# Fitting a nanobody to the helices of LP1G.18

The surface this nanobody covers on LP1G.18, a protein from Lysinibacillus, is mostly helical. One helix presents leucine, alanine and isoleucine side chains followed by a cluster of lysines, and neighboring helices and a short loop add more nonpolar surface. The binder meets it mainly through its CDR2 and CDR3 loops.

Target sequence: MILVINEKESAVLALHLAIMRKSYKKLIKRDYKARRDVLMQSYDYLLEMVKEAVESENEVNEVHLDELDREVLCAVLSSYVDKLGEIDLNEEMIEQLQTMKELELRCKELMQCEHETA

Starting nanobody: QVQLQESGGGLVQAGGSLRLSCAASGSPVSNLDVGWYRQAPGKEREFVAGIFFGDTTYYADSVKGRFTISRDNAKNTVYLQMNSLKPEDTAVYYCAVGTPDSDGPYFLDEAYYNYWGQGTQVTVSS

Folding the sequences together gives this model.
């Protein structure tokens, strides 16, 4: 599966994946070690690919996702959108939140398509 | 535990430059999220700049283009290079770190950072 992201989306994702990394590790502490290791490999793959997209300076980049990558991305986006909705934000962060909400919706649609029965 | 020591503050004329240092002990700075905050007299403490996993950086609007945060892993130190200083930059500057155990949901929330330095005074005269 391919997530298509523009320059702005890449910058917003790279920043927040870097920031939320420790929160995500804390969130998954309830899982057993083998699952935690696989989840973190997926998380760090996402962060690395999105950082490469930022460094490329392309207007549009393609990020290849497997099923686990989509699960991790959607969990991070949902958690971040919820937490930002609980605090006062400046104008720049309001724009970043809107970008994250759009990405969250796109990520959820991809998951729904994969779980949809014909 | 992480301990932090700021240095490099002082008196400087408007338009001048200073470089603040935050020396960490107890953990490699490469594993830490590091923020700089400042507090002017009678004002609330405010976020200035941060450096996060993979050397991702973020700056408050008031300092963008003038301040640069960086990390030297060999010296276990984070720097804040402050150029084109203005009288409104006058404050006590604190470095702060967020470890995996911190509870803050967001890097602009002070609760994100669970260890703080003592602060270093920066005074910018007109």
């Amino acid at each position: 599966m391919i997530l298509v992201i523009n320059e702005k989306e890449s910058a917003v994702l790279a920043l927040h994946l870097a920031i939320m990394r420790k929160s995500y590790k804390k969130l998954i502490k309830r899982d057993y070690k083998a699952r935690r290791d696989v989840l973190m490999q997926s998380y760090d793959y996402l962060l690395e690919m999105v950082k490469e997209a930022v460094e490329s300076e392309n207007e549009v980049n393609e990020v290849h996702l497997d099923e686990l990558d989509r699960e991790v991305l959607c969990a991070v986006l949902s958690s971040y959108v919820d937490k930002l909705g609980e605090i006062d934000l400046n104008e720049e962060m309001i724009e970043q939140l809107q970008t994250m909400k759009e990405l969250e919706l796109r990520c959820k649609e991809l998951m729904q398509c994969e779980h949809e029965t014909a | 535990q992480v301990q932090l020591q700021e240095s490099g503050g002082g008196l400087v004329q408007a338009g001048g430059s200073l470089r603040l240092s935050c020396a960490a002990s107890g953990s490699p700075v490469s594993n830490l999220d590091v923020g700089w905050y400042r507090q002017a007299p009678g004002k609330e403490r405010e976020f200035v700049a941060g450096i996060f996993f993979g050397d991702t950086t973020y700056y408050a609007d008031s300092v963008k283009g003038r301040f640069t945060i960086s990390r030297d892993n060999a010296k276990n130190t984070v720097y804040l290079q402050m150029n084109s200083l203005k009288p409104e930059d006058t404050a006590v500057y604190y470095c702060a770190v967020g470890t995996p155990d911190s509870d803050g949901p967001y890097f602009l929330d002070e609760a994100y950072y669970n260890y703080w330095g003592q602060g270093t005074q920066v005074t910018v005269s007109s």

Residues are numbered sequentially along each chain, without an antibody numbering scheme. All structures and binding effects here are a model's informed guesses, not measurements. Each mutant is built on, and compared with, the best design so far, the incumbent.

## CDR2 and the target's lysine-bearing helix

If Thr56Arg goes into the binder, is the complex more or less stable? Much less stable, by prediction. Thr56, in CDR2, rests on the target's Leu15 and Ala18, whereas the arginine mutant cannot be placed reliably. A long, positive side chain probably suits this nonpolar spot poorly, especially with the target's Lys51 nearby.

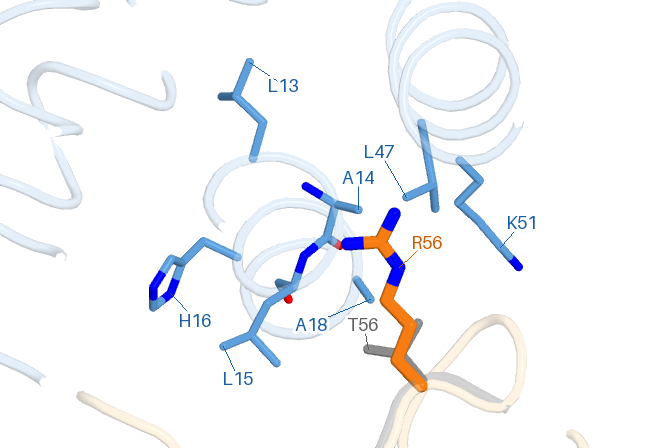
Thr56Arg overlaid on the earlier pose near target Leu15, Ala18 and Lys51, with the old side chain gray, the new one orange and target residues blue. The close-ups each come from a single predicted structure, whose polar contacts are dashed; a bond that most other predictions lack is treated as absent in the text.

Does Phe52Gln/Tyr58Trp hurt the binder's grip? Yes, predicted binding weakens sharply. In CDR2, Phe52 lies against target Ile19, while Tyr58 touches Leu15 and Glu92 and hydrogen-bonds to the latter. The mutant has no dependable binding position. Glutamine gives up a nonpolar ring and tryptophan replaces a phenol with something bulkier, but we cannot divide the blame between them.

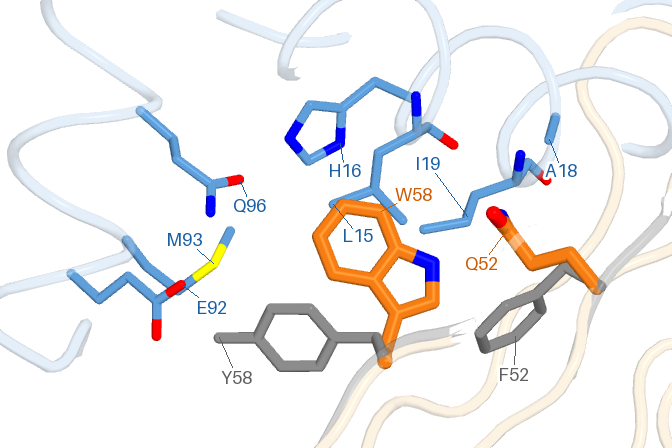
Phe52Gln/Tyr58Trp overlaid on the earlier pose, with target Leu15, Ile19 and Glu92.

## CDR3 and the patch around the target's Met93

Is Tyr106Phe bad news for binding? No, the prediction is neutral. Tyr106, in CDR3, nestles among target Tyr80, Leu84, Ile87 and Met93. Phenylalanine keeps those neighbors and adds His16, which suggests that the hydroxyl contributes little. The incumbent keeps its tyrosine.

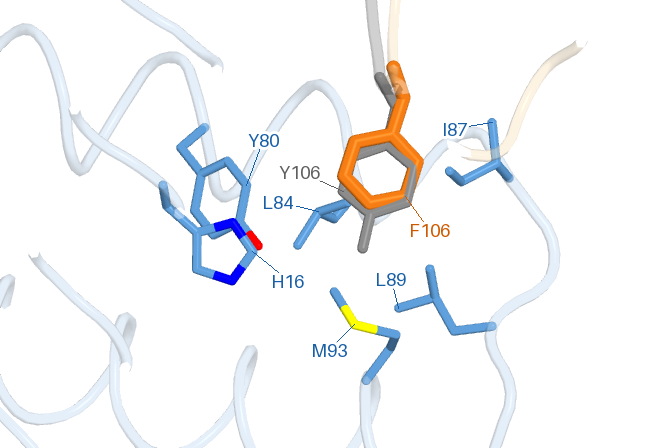
Tyr106Phe among target His16, Tyr80, Leu84, Ile87 and Met93.

Does the Leu108Phe mutant bind less well than the incumbent? No, it is expected to bind about as well. Both side chains at this CDR3 position lean on target Met93, and the larger ring finds no further partner. Leucine stays.

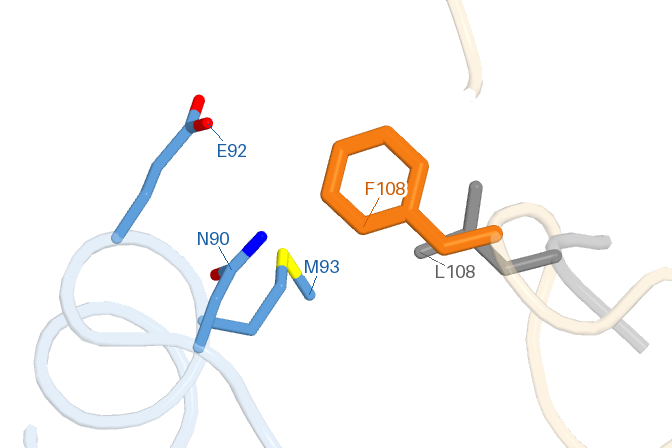
Leu108Phe beside target Asn90, Glu92 and Met93.

## CDR1 and the target's Lys22

Suppose we swap in Asp33Ser: is that an upgrade? No, it is a steep predicted downgrade. Asp33, in CDR1, only grazes target Lys22, yet with serine the model cannot settle on a complex. So faint a contact does not explain the loss. Charges act over a distance, however, and the aspartate may help attract this lysine-rich surface.

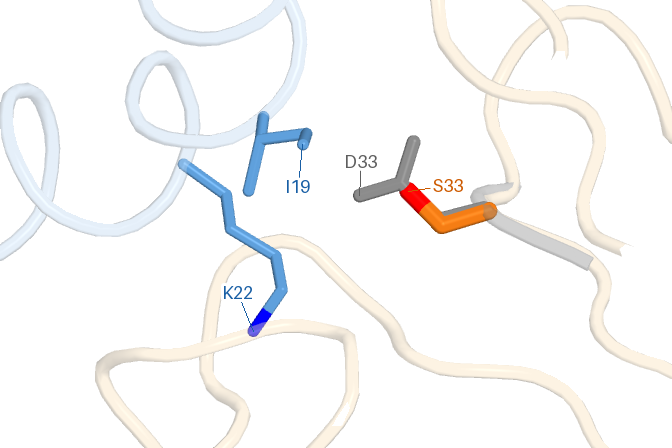
Asp33Ser overlaid on the earlier pose, near target Ile19 and Lys22.

## CDR2 and its neighbors across the interface

Should Thr56Gly be a priority when choosing binders to make? No, computed binding falls a long way. Glycine removes the side chain that covers target Leu15 and Ala18, and no trustworthy pose remains. Lost packing and a floppier loop are both plausible causes.

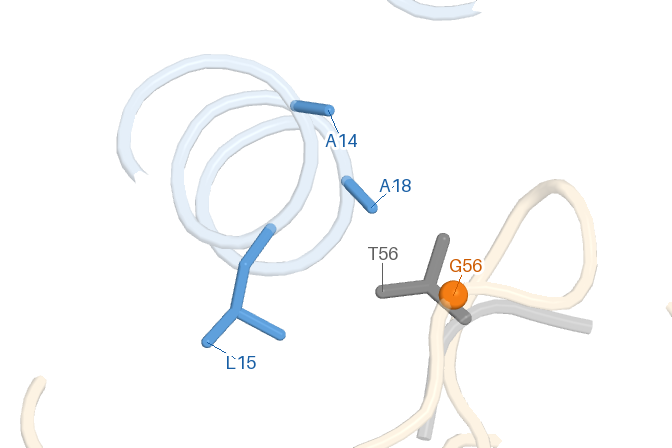
Thr56Gly beside target Ala14, Leu15 and Ala18.

With Tyr58Ser/Asp101Asn, does the complex gain or lose stability? It is predicted to lose stability. Tyr58 bridges target Leu15 and Glu92, and Asp101, in CDR3, makes a backbone hydrogen bond with target Lys26. Where the mutant sits is uncertain. Serine is probably too short to span that gap, and asparagine removes a negative charge near a lysine, so either could contribute.

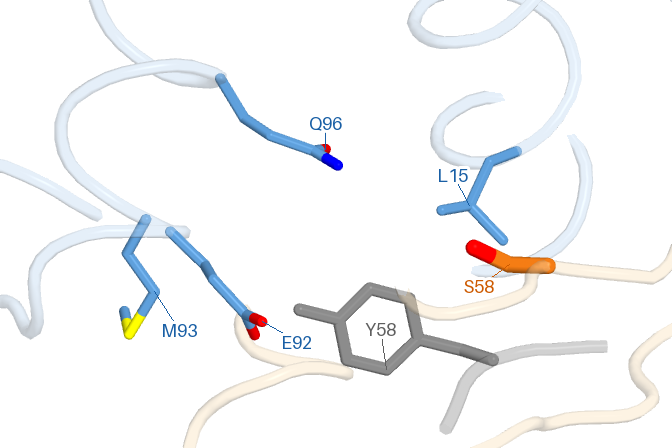
The Tyr58Ser site, with target Leu15, Glu92, Met93 and Gln96.

Would Phe52Leu loosen the binder's hold? Yes, severely, according to the model. Phenylalanine's contact with target Ile19 gives way to an unresolved binding mode. Leucine is also hydrophobic, so the site seems to need a particular shape as well.

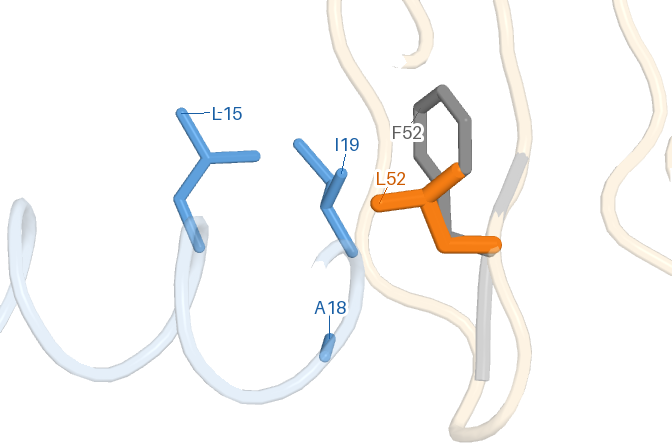
Phe52Leu overlaid on the earlier pose, near target Leu15, Ala18 and Ile19.

Does Phe53Ile/Leu108Val spell trouble? Yes, predicted binding suffers badly. Phe53, in CDR2, spreads across target Ala18, Arg21 and Leu47, and Leu108 meets Met93. The mutant yields no convincing arrangement. Both replacements are shorter and branch close to the backbone, so they may fall short of their partners, though neither is tested alone.

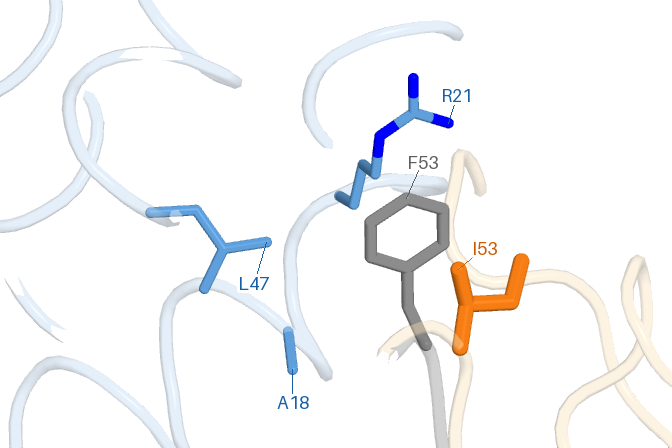
The Phe53Ile site overlaid on the earlier pose, with target Ala18, Arg21 and Leu47.

Is the Phe52Trp mutant a weaker binder than the incumbent? Yes, it is modelled as weaker, though the drop is smaller than with leucine. Again the contact with target Ile19 cannot be confirmed, because the pose is uncertain. Together, these mutants suggest a space that fits phenylalanine closely, with a larger ring only a partial substitute.

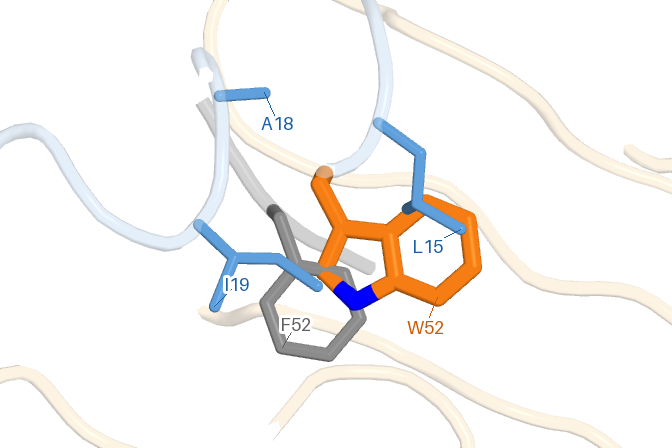
Phe52Trp beside target Leu15, Ala18 and Ile19.

Would swapping in Thr56Ile be a step up? Yes, a predicted upgrade. Isoleucine keeps threonine's contacts with target Leu15 and Ala18 and also reaches Ala14 and Lys51. It retains the branched shape while trading a hydroxyl for more hydrocarbon. Given the arginine and glycine results, this spot appears to want a compact, nonpolar filling. Ile56 joins the incumbent.

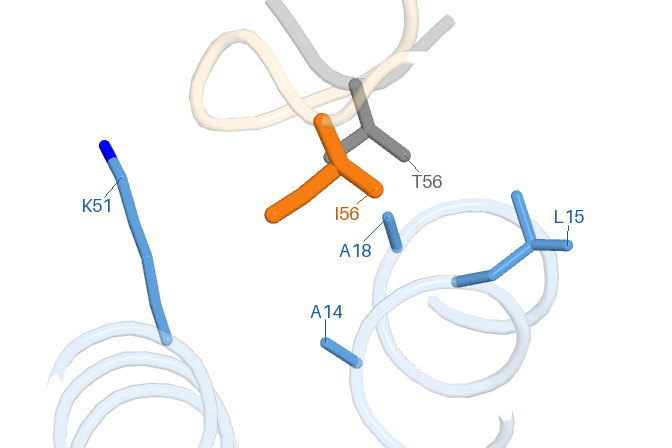
Thr56Ile among target Ala14, Leu15, Ala18 and Lys51.

## The stretch from the target's Tyr80 to Gln96

Does Tyr106Asn deserve a place near the front of the queue? Yes, computed binding rises. In the incumbent, Tyr106 touches target Leu84, Ile87 and Met93, and asparagine retains only Ile87, which hardly explains a gain.

Elsewhere, the binder's Asp103 forms a salt bridge with target Lys83, and its Pro105 settles against Met20 and Tyr80. The binder's Asp61 is no longer close to the like-charged Glu92, although its Ser102 loses a hydrogen bond to Lys22. Perhaps removing the ring, which phenylalanine preserved, lets CDR3 reseat itself. Asn106 is carried forward alongside Ile56.

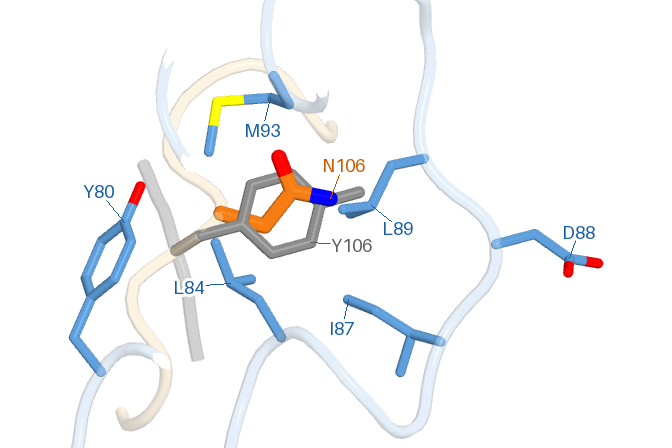
Tyr106Asn near target Tyr80, Leu84, Ile87 and Met93.

What does Tyr58Leu do to the stability of the complex? It lowers it greatly, by prediction. Tyr58 now lies against target Leu15 and Glu92 and hydrogen-bonds to both Glu92 and Gln96. With leucine, the binder has no well-defined seat. Leucine offers a nonpolar surface but no hydroxyl, so tyrosine's combination of reach, ring and hydrogen bonding probably matters, as the earlier paired mutations also allow.

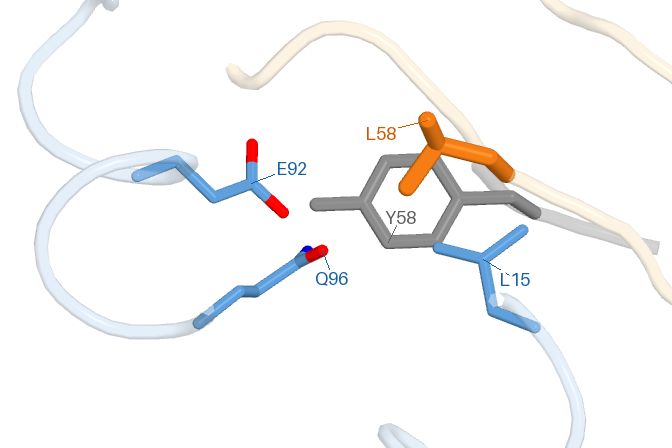
Tyr58Leu beside target Leu15, Glu92 and Gln96.

## CDR3 and the target's lysine cluster

Does Pro100Asp/Tyr112Phe cost the binder any grip? No, it is expected to improve it. Both positions are in CDR3. Pro100 merely brushes target Lys22 and Lys26, whereas aspartate makes a salt bridge with Lys25. Tyr112 rests on Ile19 and hydrogen-bonds to Lys22, while phenylalanine lies against both and makes a backbone hydrogen bond with Lys22.

Around them, the binder's Ser102 gains hydrogen bonds with Lys22 and Lys26. In exchange, its Tyr58 stops packing against Glu92, its Thr99 loses a backbone hydrogen bond with Lys22, its Asp103 releases Lys83, and its Asp61 returns to the vicinity of Glu92. The new charge pair is an appealing explanation, but neither mutation can claim the gain alone. Both enter the incumbent.

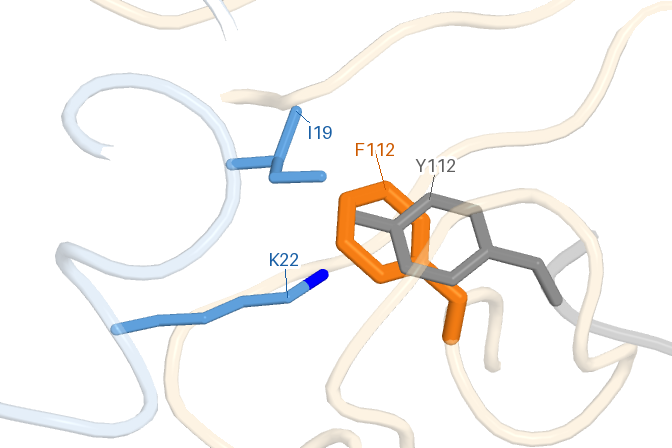
The Tyr112Phe site, with target Ile19 and Lys22.

Is Ser102Asn/Pro105Ile unwelcome news for binding? Yes, predicted binding declines. In CDR3, Ser102 hydrogen-bonds to target Lys22 and, through a backbone bond, to Lys26, while Pro105 sits on Lys83 and Leu84. Neither replacement keeps a consistent contact. The binder also loses Asp103's salt bridge with Lys26 and Phe112's backbone bond with Lys22, although Tyr58 regains its packing on Glu92. The loop may depend on serine's small size, proline's rigidity or both, and the incumbent keeps them.

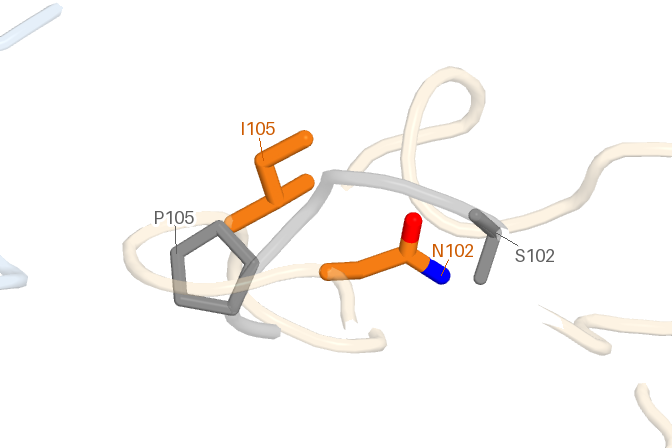
Ser102Asn/Pro105Ile with the earlier binder overlaid on the new pose, and no target residue near enough to be drawn.

## What this target asks of a binder

The best design carries Thr56Ile/Pro100Asp/Tyr106Asn/Tyr112Phe. It is predicted to bind far better than the starting nanobody, with a confidently modelled interface.

Final nanobody: QVQLQESGGGLVQAGGSLRLSCAASGSPVSNLDVGWYRQAPGKEREFVAGIFFGDITYYADSVKGRFTISRDNAKNTVYLQMNSLKPEDTAVYYCAVGTDDSDGPNFLDEAFYNYWGQGTQVTVSS

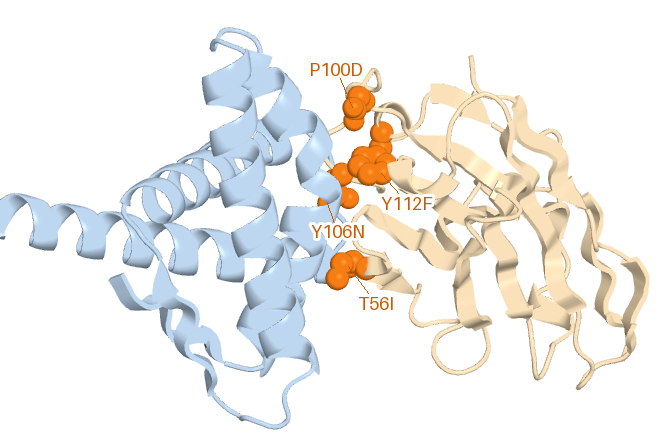
The whole final complex, with the target pale blue, the binder pale orange and the side chains that differ from the start as orange spheres.

The predictions favor closely fitted nonpolar side chains over the target's Leu15, Ala18 and Ile19. That means phenylalanine at binder position 52 and isoleucine at 56, supported by Phe107 and Phe112, with Phe53 covering target Arg21 and Leu47. Position 58 favors tyrosine, which can both cover Leu15 and hydrogen-bond to Glu92.

Opposite the lysines, they favor acidic and small polar residues. In the final model, the binder's Asp33, Asp100 and Asp103 pair with target Lys22, Lys25 and Lys26 respectively, and Ser102 adds hydrogen bonds. Further along CDR3, Pro105 rests on Lys83 and Leu84. Position 106 does better with asparagine, which ends up hydrogen-bonded to target Tyr80, than with either ring tried. Position 108 accepts leucine or phenylalanine against Met93.

The predictions argue against arginine or glycine at binder position 56, a smaller or larger side chain at 52, leucine at 58, and serine in place of Asp33. They also disfavor changing Phe53 with Leu108, or Ser102 with Pro105, in the ways tried, although those costs are known only for the pairs.